# Interface mutations in a nanobody against a PadR family regulator

The target is a PadR family transcriptional regulator from Streptomyces.

Target sequence: MSLNAPQGPEGPDTAPAAAPLPRLGWRTQSVLYVLLNDPTREVWPYWVDKRAKPRSDSAPILKRLAQAGWLTVRRETGERNARVLYRLTEAGEALAREAVQRPVKWPDNVAHHRPSS

Starting nanobody, numbered sequentially along the chain: QVQLVESGGGLVQPGGSLRLSCAASGFDFSRKAMNWVRQPPGKGLEWVSDIGAFLNMTTYADSVEGRFTIIRDNDKKMVYLQMTSLKTEDTAVYYCARGAFPPDPDEDLSELEYEGQGTQVTVSS

Co-folded model of the target and the binder:
């Protein structure tokens, strides 16, 4: 049996509890939907951008979520274009599930993740 | 132990339909994204589709979008691939895999975990 386990240092996973974010727009919710669809995997900005609806530049959002303790962060080991890898913490997952339930204004005429009304 | 058991393949004419099944056990199925990948004859693995653990969000390879539908049933721990409008190019062994890593077509699929024998789909006139 093989599982795509997170690869990297353990330290960030034991950081202080995640803090709520003061403002969450539709772009952040779009990224959170993507994270919640495979909550145990490591992701990187391009991977998230491909899945976000509408497609978003997720890199700054992932960085903010990591700074707030919602994600762990590590740099992939290797020589050239090492990716920055993120993964939901347990506290971050709980906060993300709560956050996506808050009402936000979505763009009117593009496909997006929210349940249809 | 993790098990993924694929079934439902067969011989079908172009334009036909098939539904593949994947029975999963040995892991927390409801929290893992699931994939279908395929291996055409004499070629490497090709990603087909994934379905997420939250709101059952789906993504498809361009070559199958509009023709294939991925479905999950968390209660039965099953993933399905409903295939319609089949083409000879869809001939392959199909595998389901956990923790979908749906890369660009040029990306390495070696990190996907497909544990089963796969199921053969043959589209031939």
């Amino acid at each position: 049996m093989s599982l795509n386990a997170p690869q990297g240092p353990e330290g960030p996973d034991t950081a202080p509890a995640a803090a709520p974010l003061p403002r969450l727009g539709w772009r952040t919710q779009s990224v959170l939907y993507v994270l919640l669809n495979d909550p145990t995997r490591e992701v990187w900005p391009y991977w998230v951008d491909k899945r976000a609806k509408p497609r978003s530049d997720s890199a700054p959002i992932l960085k903010r979520l990591a700074q707030a303790g919602w994600l762990t962060v590590r740099r992939e080991t290797g020589e050239r274009n090492a990716r920055v890898l993120y993964r939901l913490t347990e506290a971050g997952e709980a906060l993300a599930r709560e956050a996506v339930q808050r009402p936000v204004k979505w763009p009117d005429n593009v496909a997006h993740h929210r349940p249809s009304s | 132990q993790v098990q993924l058991v694929e079934s439902g393949g067969g011989l079908v004419q172009p334009g036909g339909s098939l539904r593949l099944s994947c029975a999963a056990s040995g892991f927390d199925f409801s929290r893992k994204a699931m994939n279908w990948v395929r291996q055409p004859p004499g070629k490497g693995l090709e990603w087909v589709s994934d379905i997420g653990a939250f709101l059952n969000m789906t993504t498809y390879a361009d070559s199958v979008e509009g023709r294939f539908t991925i479905i999950r049933d968390n209660d039965k721990k099953m993933v399905y691939l409903q295939m319609t409008s089949l083409k000879t190019e869809d001939t392959a062994v199909y595998y389901c895999a956990r923790g979908a890593f749906p890369p660009d077509p040029d990306e390495d699929l070696s990190e996907l975990e497909y544990e089963g024998q796969g199921t053969q789909v043959t589209v031939s006139s």

All structures are computed, so every effect on binding is a prediction rather than a measurement.

## 1. Ala33Asn

Binder Ala33 rests against target Asp38. With asparagine here, the modelled interaction gets weaker, and the starting design is kept. The mutant has no reliable binding pose, but a larger polar side chain may fit poorly beside Asp38.

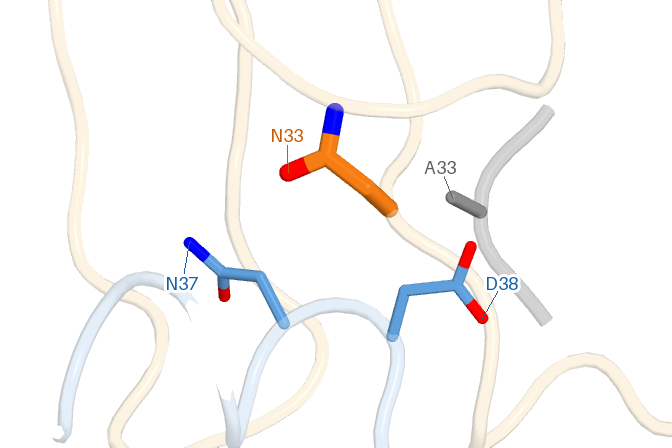
Ala33Asn beside target Asn37 and Asp38, with the old side chain gray, the new one orange and target residues blue. Each close-up shows one of several predicted models, with close polar atoms joined by dashes; some don't hold up in repeat predictions, and the text doesn't count them.

## 2. Arg31Tyr/Ala53Ser

Binder Arg31 forms a salt bridge with target Glu93, while Ala53 lies against target Asn37 and hydrogen-bonds to it through the backbone. The pair weakens the modelled interaction and is dropped. The binder cannot be placed with confidence. Tyrosine cannot form the salt bridge, although either mutation could be responsible.

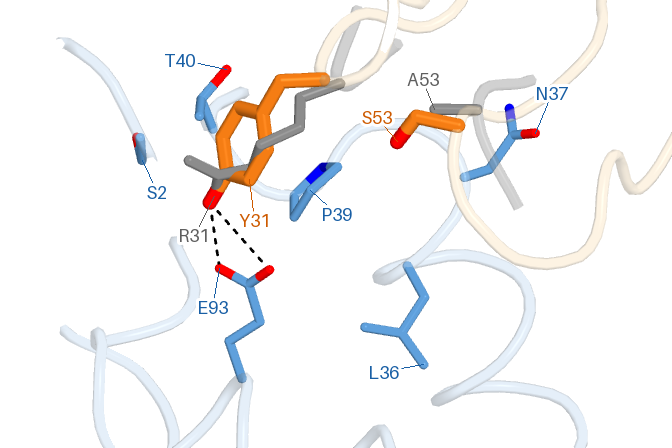
Arg31Tyr/Ala53Ser near target Asn37, Pro39, Thr40 and Glu93.

## 3. Leu55Val/Pro102Leu

Binder Leu55 contacts target Tyr33 and Pro115, and Pro102 meets target Arg51 through packing and a backbone hydrogen bond. The modelled interaction gets stronger, making this the best design so far.

Val55 keeps Pro115, but both it and binder Met57 lose Tyr33. Leu102 still lies against Arg51, whose hydrogen bond passes to the backbone of binder Phe101. The loop may sit more favorably, though the contacts do not clearly explain the gain.

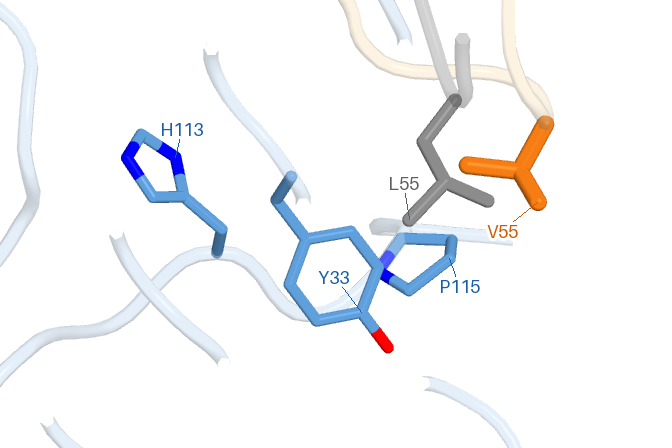
Leu55Val with target Tyr33, His113 and Pro115.

## 4. Phe101Pro

Binder Phe101 touches target Val34, Asn37 and Asp38, and its backbone hydrogen-bonds to Asp38 and Arg51. Proline makes the modelled interaction much weaker, so phenylalanine stays. No dependable pose emerges. Proline removes the aromatic ring and backbone NH, losses that the loop in its present sequence may be unable to absorb.

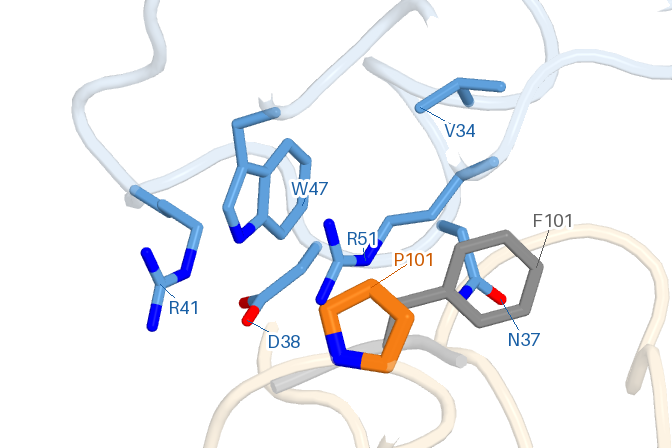
Phe101Pro among target Val34, Asn37, Asp38 and Arg51.

## 5. Gly52Ala

Binder Gly52 only grazes target Asn37. The modelled interaction weakens with alanine, which is not kept. The binding geometry is uncertain, but the position may lack room for a side chain or need glycine's backbone flexibility.

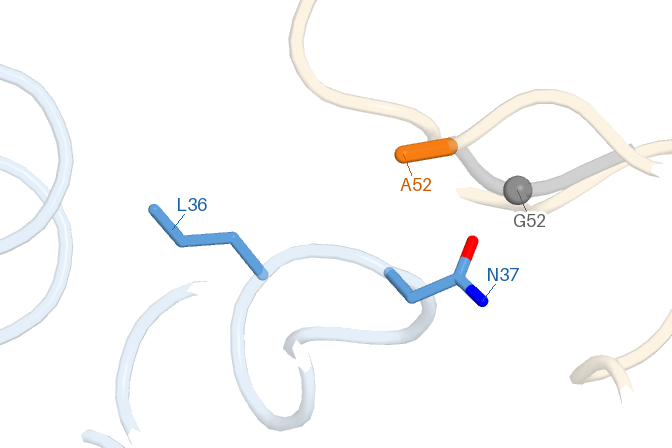
Gly52Ala next to target Leu36 and Asn37.

## 6. Met57Arg/Phe101Pro/Leu102Pro

Binder Met57 touches target Asn37 and His113. Phe101 engages target Val34, Asn37, Asp38 and Arg51, and Leu102 also leans on Arg51. Together the mutations strengthen the modelled interaction, and all are carried forward.

Arg57 contacts target Pro115, despite the like charge of target Lys53 nearby. Pro101 keeps the backbone bond to Arg51, which Pro102 only brushes. Target Asp38 gains a salt bridge with binder Lys32 and a hydrogen bond to the backbone of binder Ala33. Binder Val55 reaches target Ser117, while binder Ala53 and Phe54 give up some contacts with Asn37.

Phe101Pro alone is unfavorable in design 4, so its effect appears to depend on context, perhaps on the loop shape set by the restored Pro102.

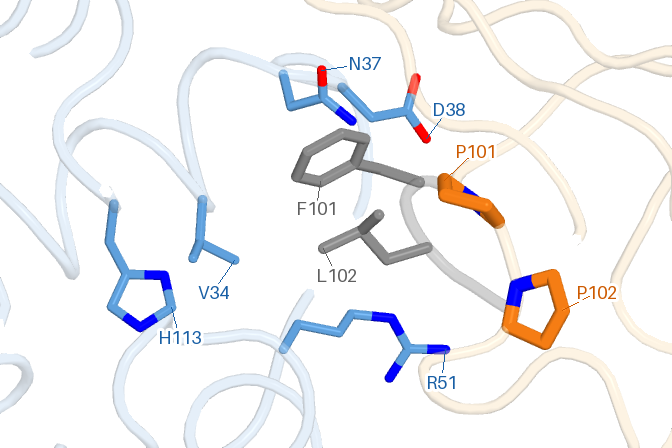
Phe101Pro/Leu102Pro with target Val34, Asn37, Asp38 and Arg51.

## 7. Asp50Gln

Binder Asp50 has no persistent contact with the target. Glutamine gives a stronger modelled interaction, and this becomes the best design so far. Gln50 hydrogen-bonds to target Asn37, probably helped by its longer reach, and removing a negative charge may also suit a target loop carrying Asp38. In addition, binder Ala53 meets target Pro39, and binder Glu111 gains a salt bridge with target Arg41 and a hydrogen bond to Trp47.

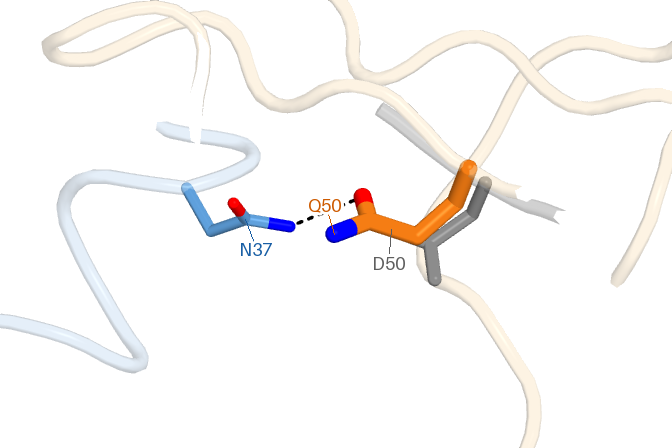
Asp50Gln beside target Asn37.

## 8. Ala100Pro

Binder Ala100 sits against target Trp47, and its backbone hydrogen-bonds to target Asp38. The modelled interaction becomes weaker, so alanine is retained. Pro100 touches target Asp38, Arg41 and Trp47 but lacks the hydrogen bond, probably because proline has no backbone NH. Binder Pro101 also loses its bond to target Arg51, and binder Glu107 its salt bridge with target Lys50, suggesting a disturbed loop.

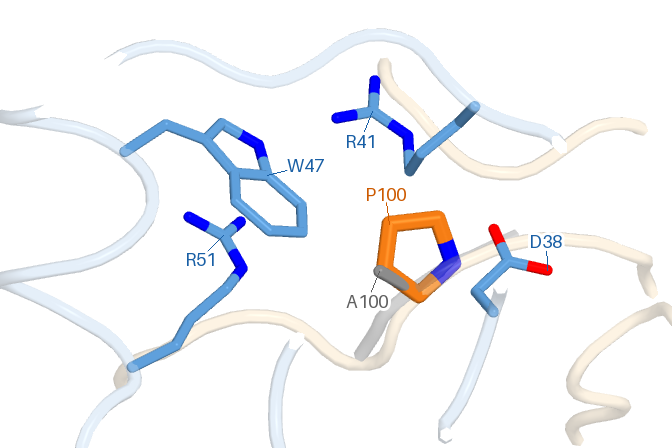
Ala100Pro among target Asp38, Arg41, Trp47 and Arg51.

## 9. Arg31His/Arg57Leu/Pro101Gln

Binder Arg31 contacts target Thr40 and Glu93, Arg57 touches target Pro115, and the Pro101 backbone bonds to target Arg51. A much weaker modelled interaction follows, and the set is discarded. With no trustworthy pose, the cause is unresolved. Lost charge at position 31 and a looser loop at 101 are both plausible.

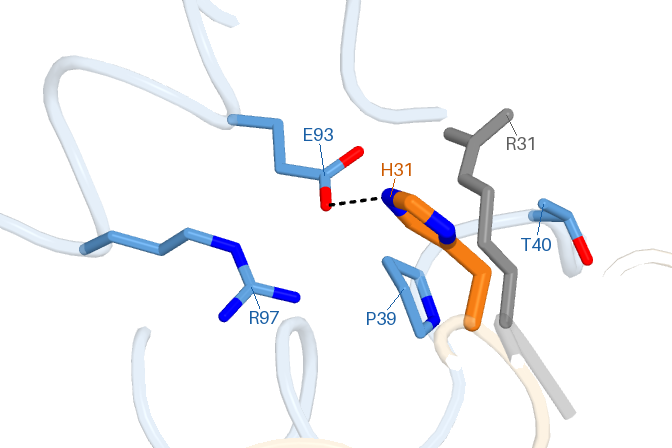
Arg31His near target Pro39, Thr40, Glu93 and Arg97.

## 10. Gly52Met/Ala100Gln

Binder Gly52 lightly touches target Asn37, while Ala100 engages target Asp38 and Trp47. The modelled interaction weakens sharply, and neither mutation is kept.

Met52 reaches target Tyr33 and Leu36. Gln100 hydrogen-bonds to target Asn37 and the Val34 backbone and lies against Trp47 and Arg51. The binder shifts, however: its Ala33 moves from target Asp38 to Asn37, and its Arg31 leaves target Thr40. The bulkier residues probably make their contacts at the expense of the overall fit.

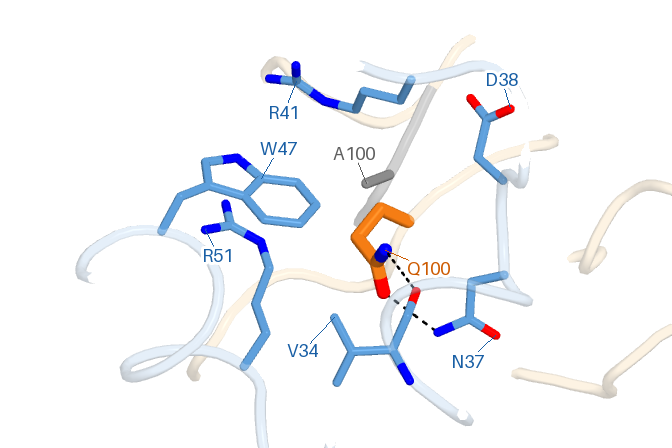
Ala100Gln with target Val34, Asn37, Asp38, Trp47 and Arg51.

## 11. Pro101Asp

Binder Pro101 hydrogen-bonds through its backbone to target Arg51. Aspartate leaves the modelled interaction far weaker and is not adopted. That bond survives, but binder Ala53 loses target Pro39, Arg57 loses target Pro115, and Glu111 loses its bond to target Trp47. These scattered losses suggest that proline's rigidity helps align the wider interface in this background.

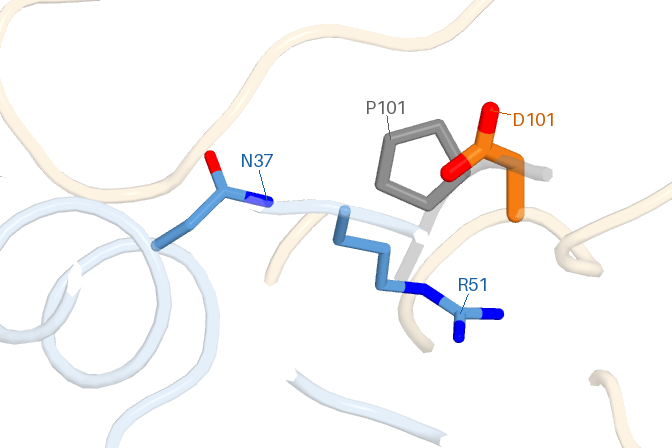
Pro101Asp beside target Asn37 and Arg51.

## 12. Ala53Tyr

Binder Ala53 shares a backbone-to-backbone hydrogen bond with target Asn37 and nestles against target Pro39. With tyrosine, the modelled interaction is much weaker, so alanine remains. No reliable pose is available, but the ring is probably too large where the backbones approach so closely.

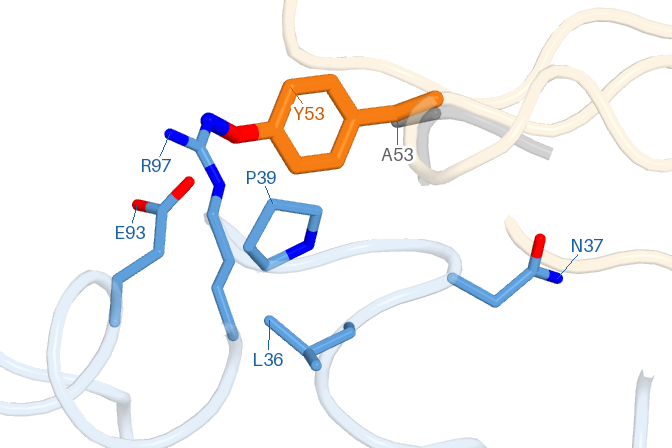
Ala53Tyr near target Leu36, Asn37 and Pro39.

## 13. Gly52Lys/Ala53Leu

Binder Gly52 skims target Asn37, and Ala53 contacts target Asn37 and Pro39. Replacing both greatly weakens the modelled interaction, and the best design so far stands. The new contacts are uncertain. Crowding is a likely cause, consistent with the other designs that enlarge either residue.

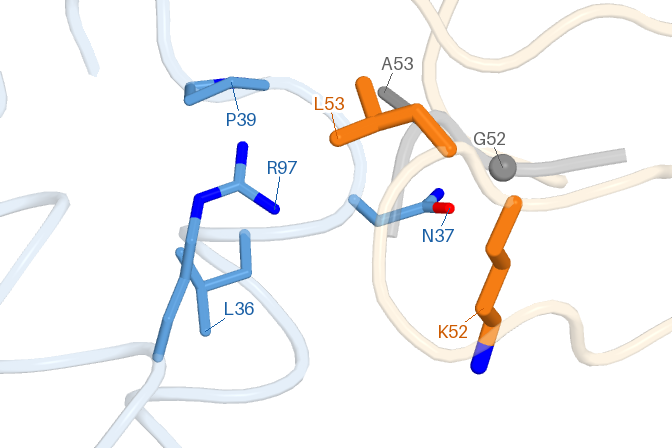
Gly52Lys/Ala53Leu with target Leu36, Asn37, Pro39 and Arg97.

## 14. Arg31Tyr

Binder Arg31 lies against target Thr40 and pairs with target Glu93. The modelled interaction gets much weaker, and arginine is retained. Tyr31 keeps Thr40 but loses the salt bridge. Binder Phe54 also leaves target Tyr33 and Val100 for Pro39, Glu93 and a backbone bond with Leu36. The charge pair may therefore help position the neighboring hydrophobic contacts.

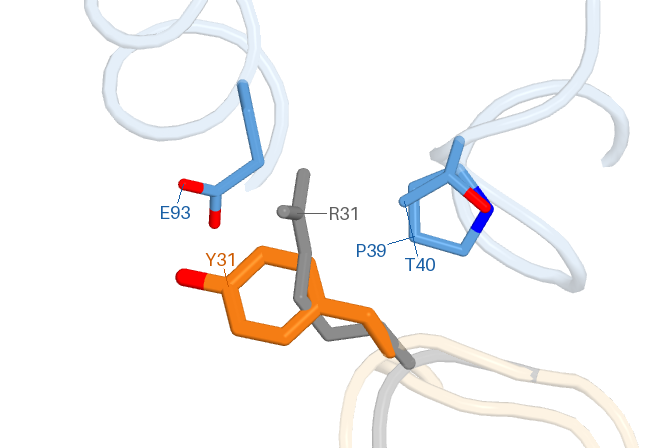
Arg31Tyr beside target Pro39, Thr40 and Glu93.

## 15. Phe54His/Pro103Tyr

Binder Phe54 sits among target Tyr33, Leu36, Arg97 and Val100, while Pro103 rests on target Lys50 and Arg51. This pair produces a far weaker modelled interaction and is dropped.

His54 keeps Tyr33 and Leu36 and hydrogen-bonds to Arg97, but loses Val100. Tyr103 retains proline's partners. Target Arg51 gains a salt bridge with binder Glu107 but loses its bonds to binder Pro101 and Glu111, and Glu111 no longer bonds to target Trp47. A more polar ring at 54, a rearranged loop around 103, or both could be responsible.

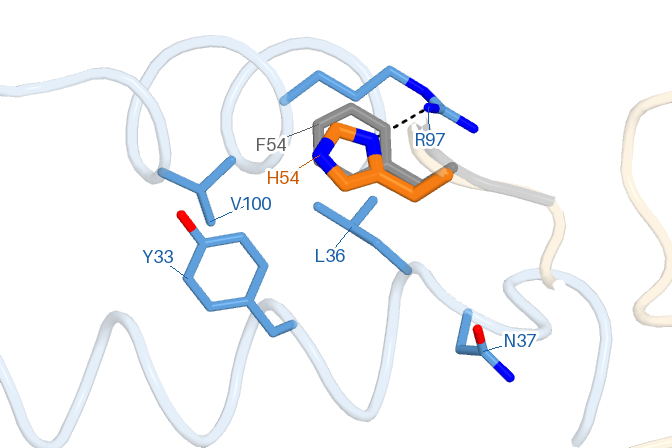
Phe54His among target Tyr33, Leu36, Arg97 and Val100.

## Final design and target preferences

Design 7 is the best overall and differs from the start by Asp50Gln/Leu55Val/Met57Arg/Phe101Pro. Its modelled interaction is much stronger than that of the start, and its interface is predicted with moderate confidence.

Final sequence: QVQLVESGGGLVQPGGSLRLSCAASGFDFSRKAMNWVRQPPGKGLEWVSQIGAFVNRTTYADSVEGRFTIIRDNDKKMVYLQMTSLKTEDTAVYYCARGAPPPDPDEDLSELEYEGQGTQVTVSS

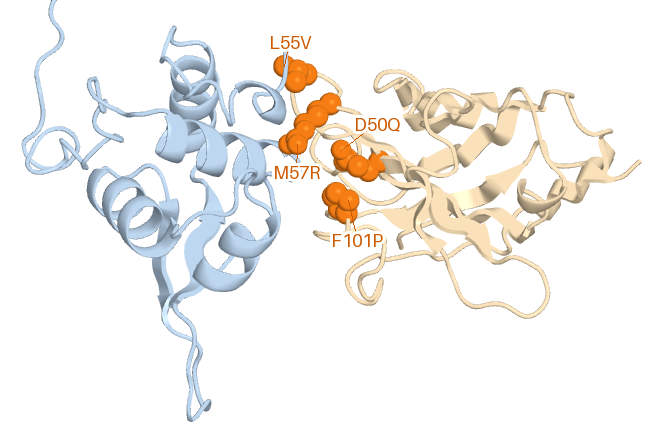
The final complex, with the target pale blue, the binder pale orange and side chains that differ from the start as orange spheres.

The predictions favor a binder that fits closely around the target loop from Asn37 to Arg41. Glutamine at binder position 50 reaches Asn37, while small residues at 33, 52, 53 and 100 appear to let the backbone approach and hydrogen-bond to Asn37 and Asp38. Binder Phe54 supplies a hydrophobic ring for target Tyr33, Leu36 and Val100, although its contribution is not tested alone.

Complementary charges surround this center in the favored design. Binder Arg31 and Lys32 pair with target Glu93 and Asp38, and binder Glu107 and Glu111 face target Lys50, Arg41 and Arg51. Proline is favored at binder position 101 in the background containing Arg57 and Pro102. The predictions argue against enlarging the small residues, removing the charge at 31, placing proline at 100 or introducing aspartate at 101.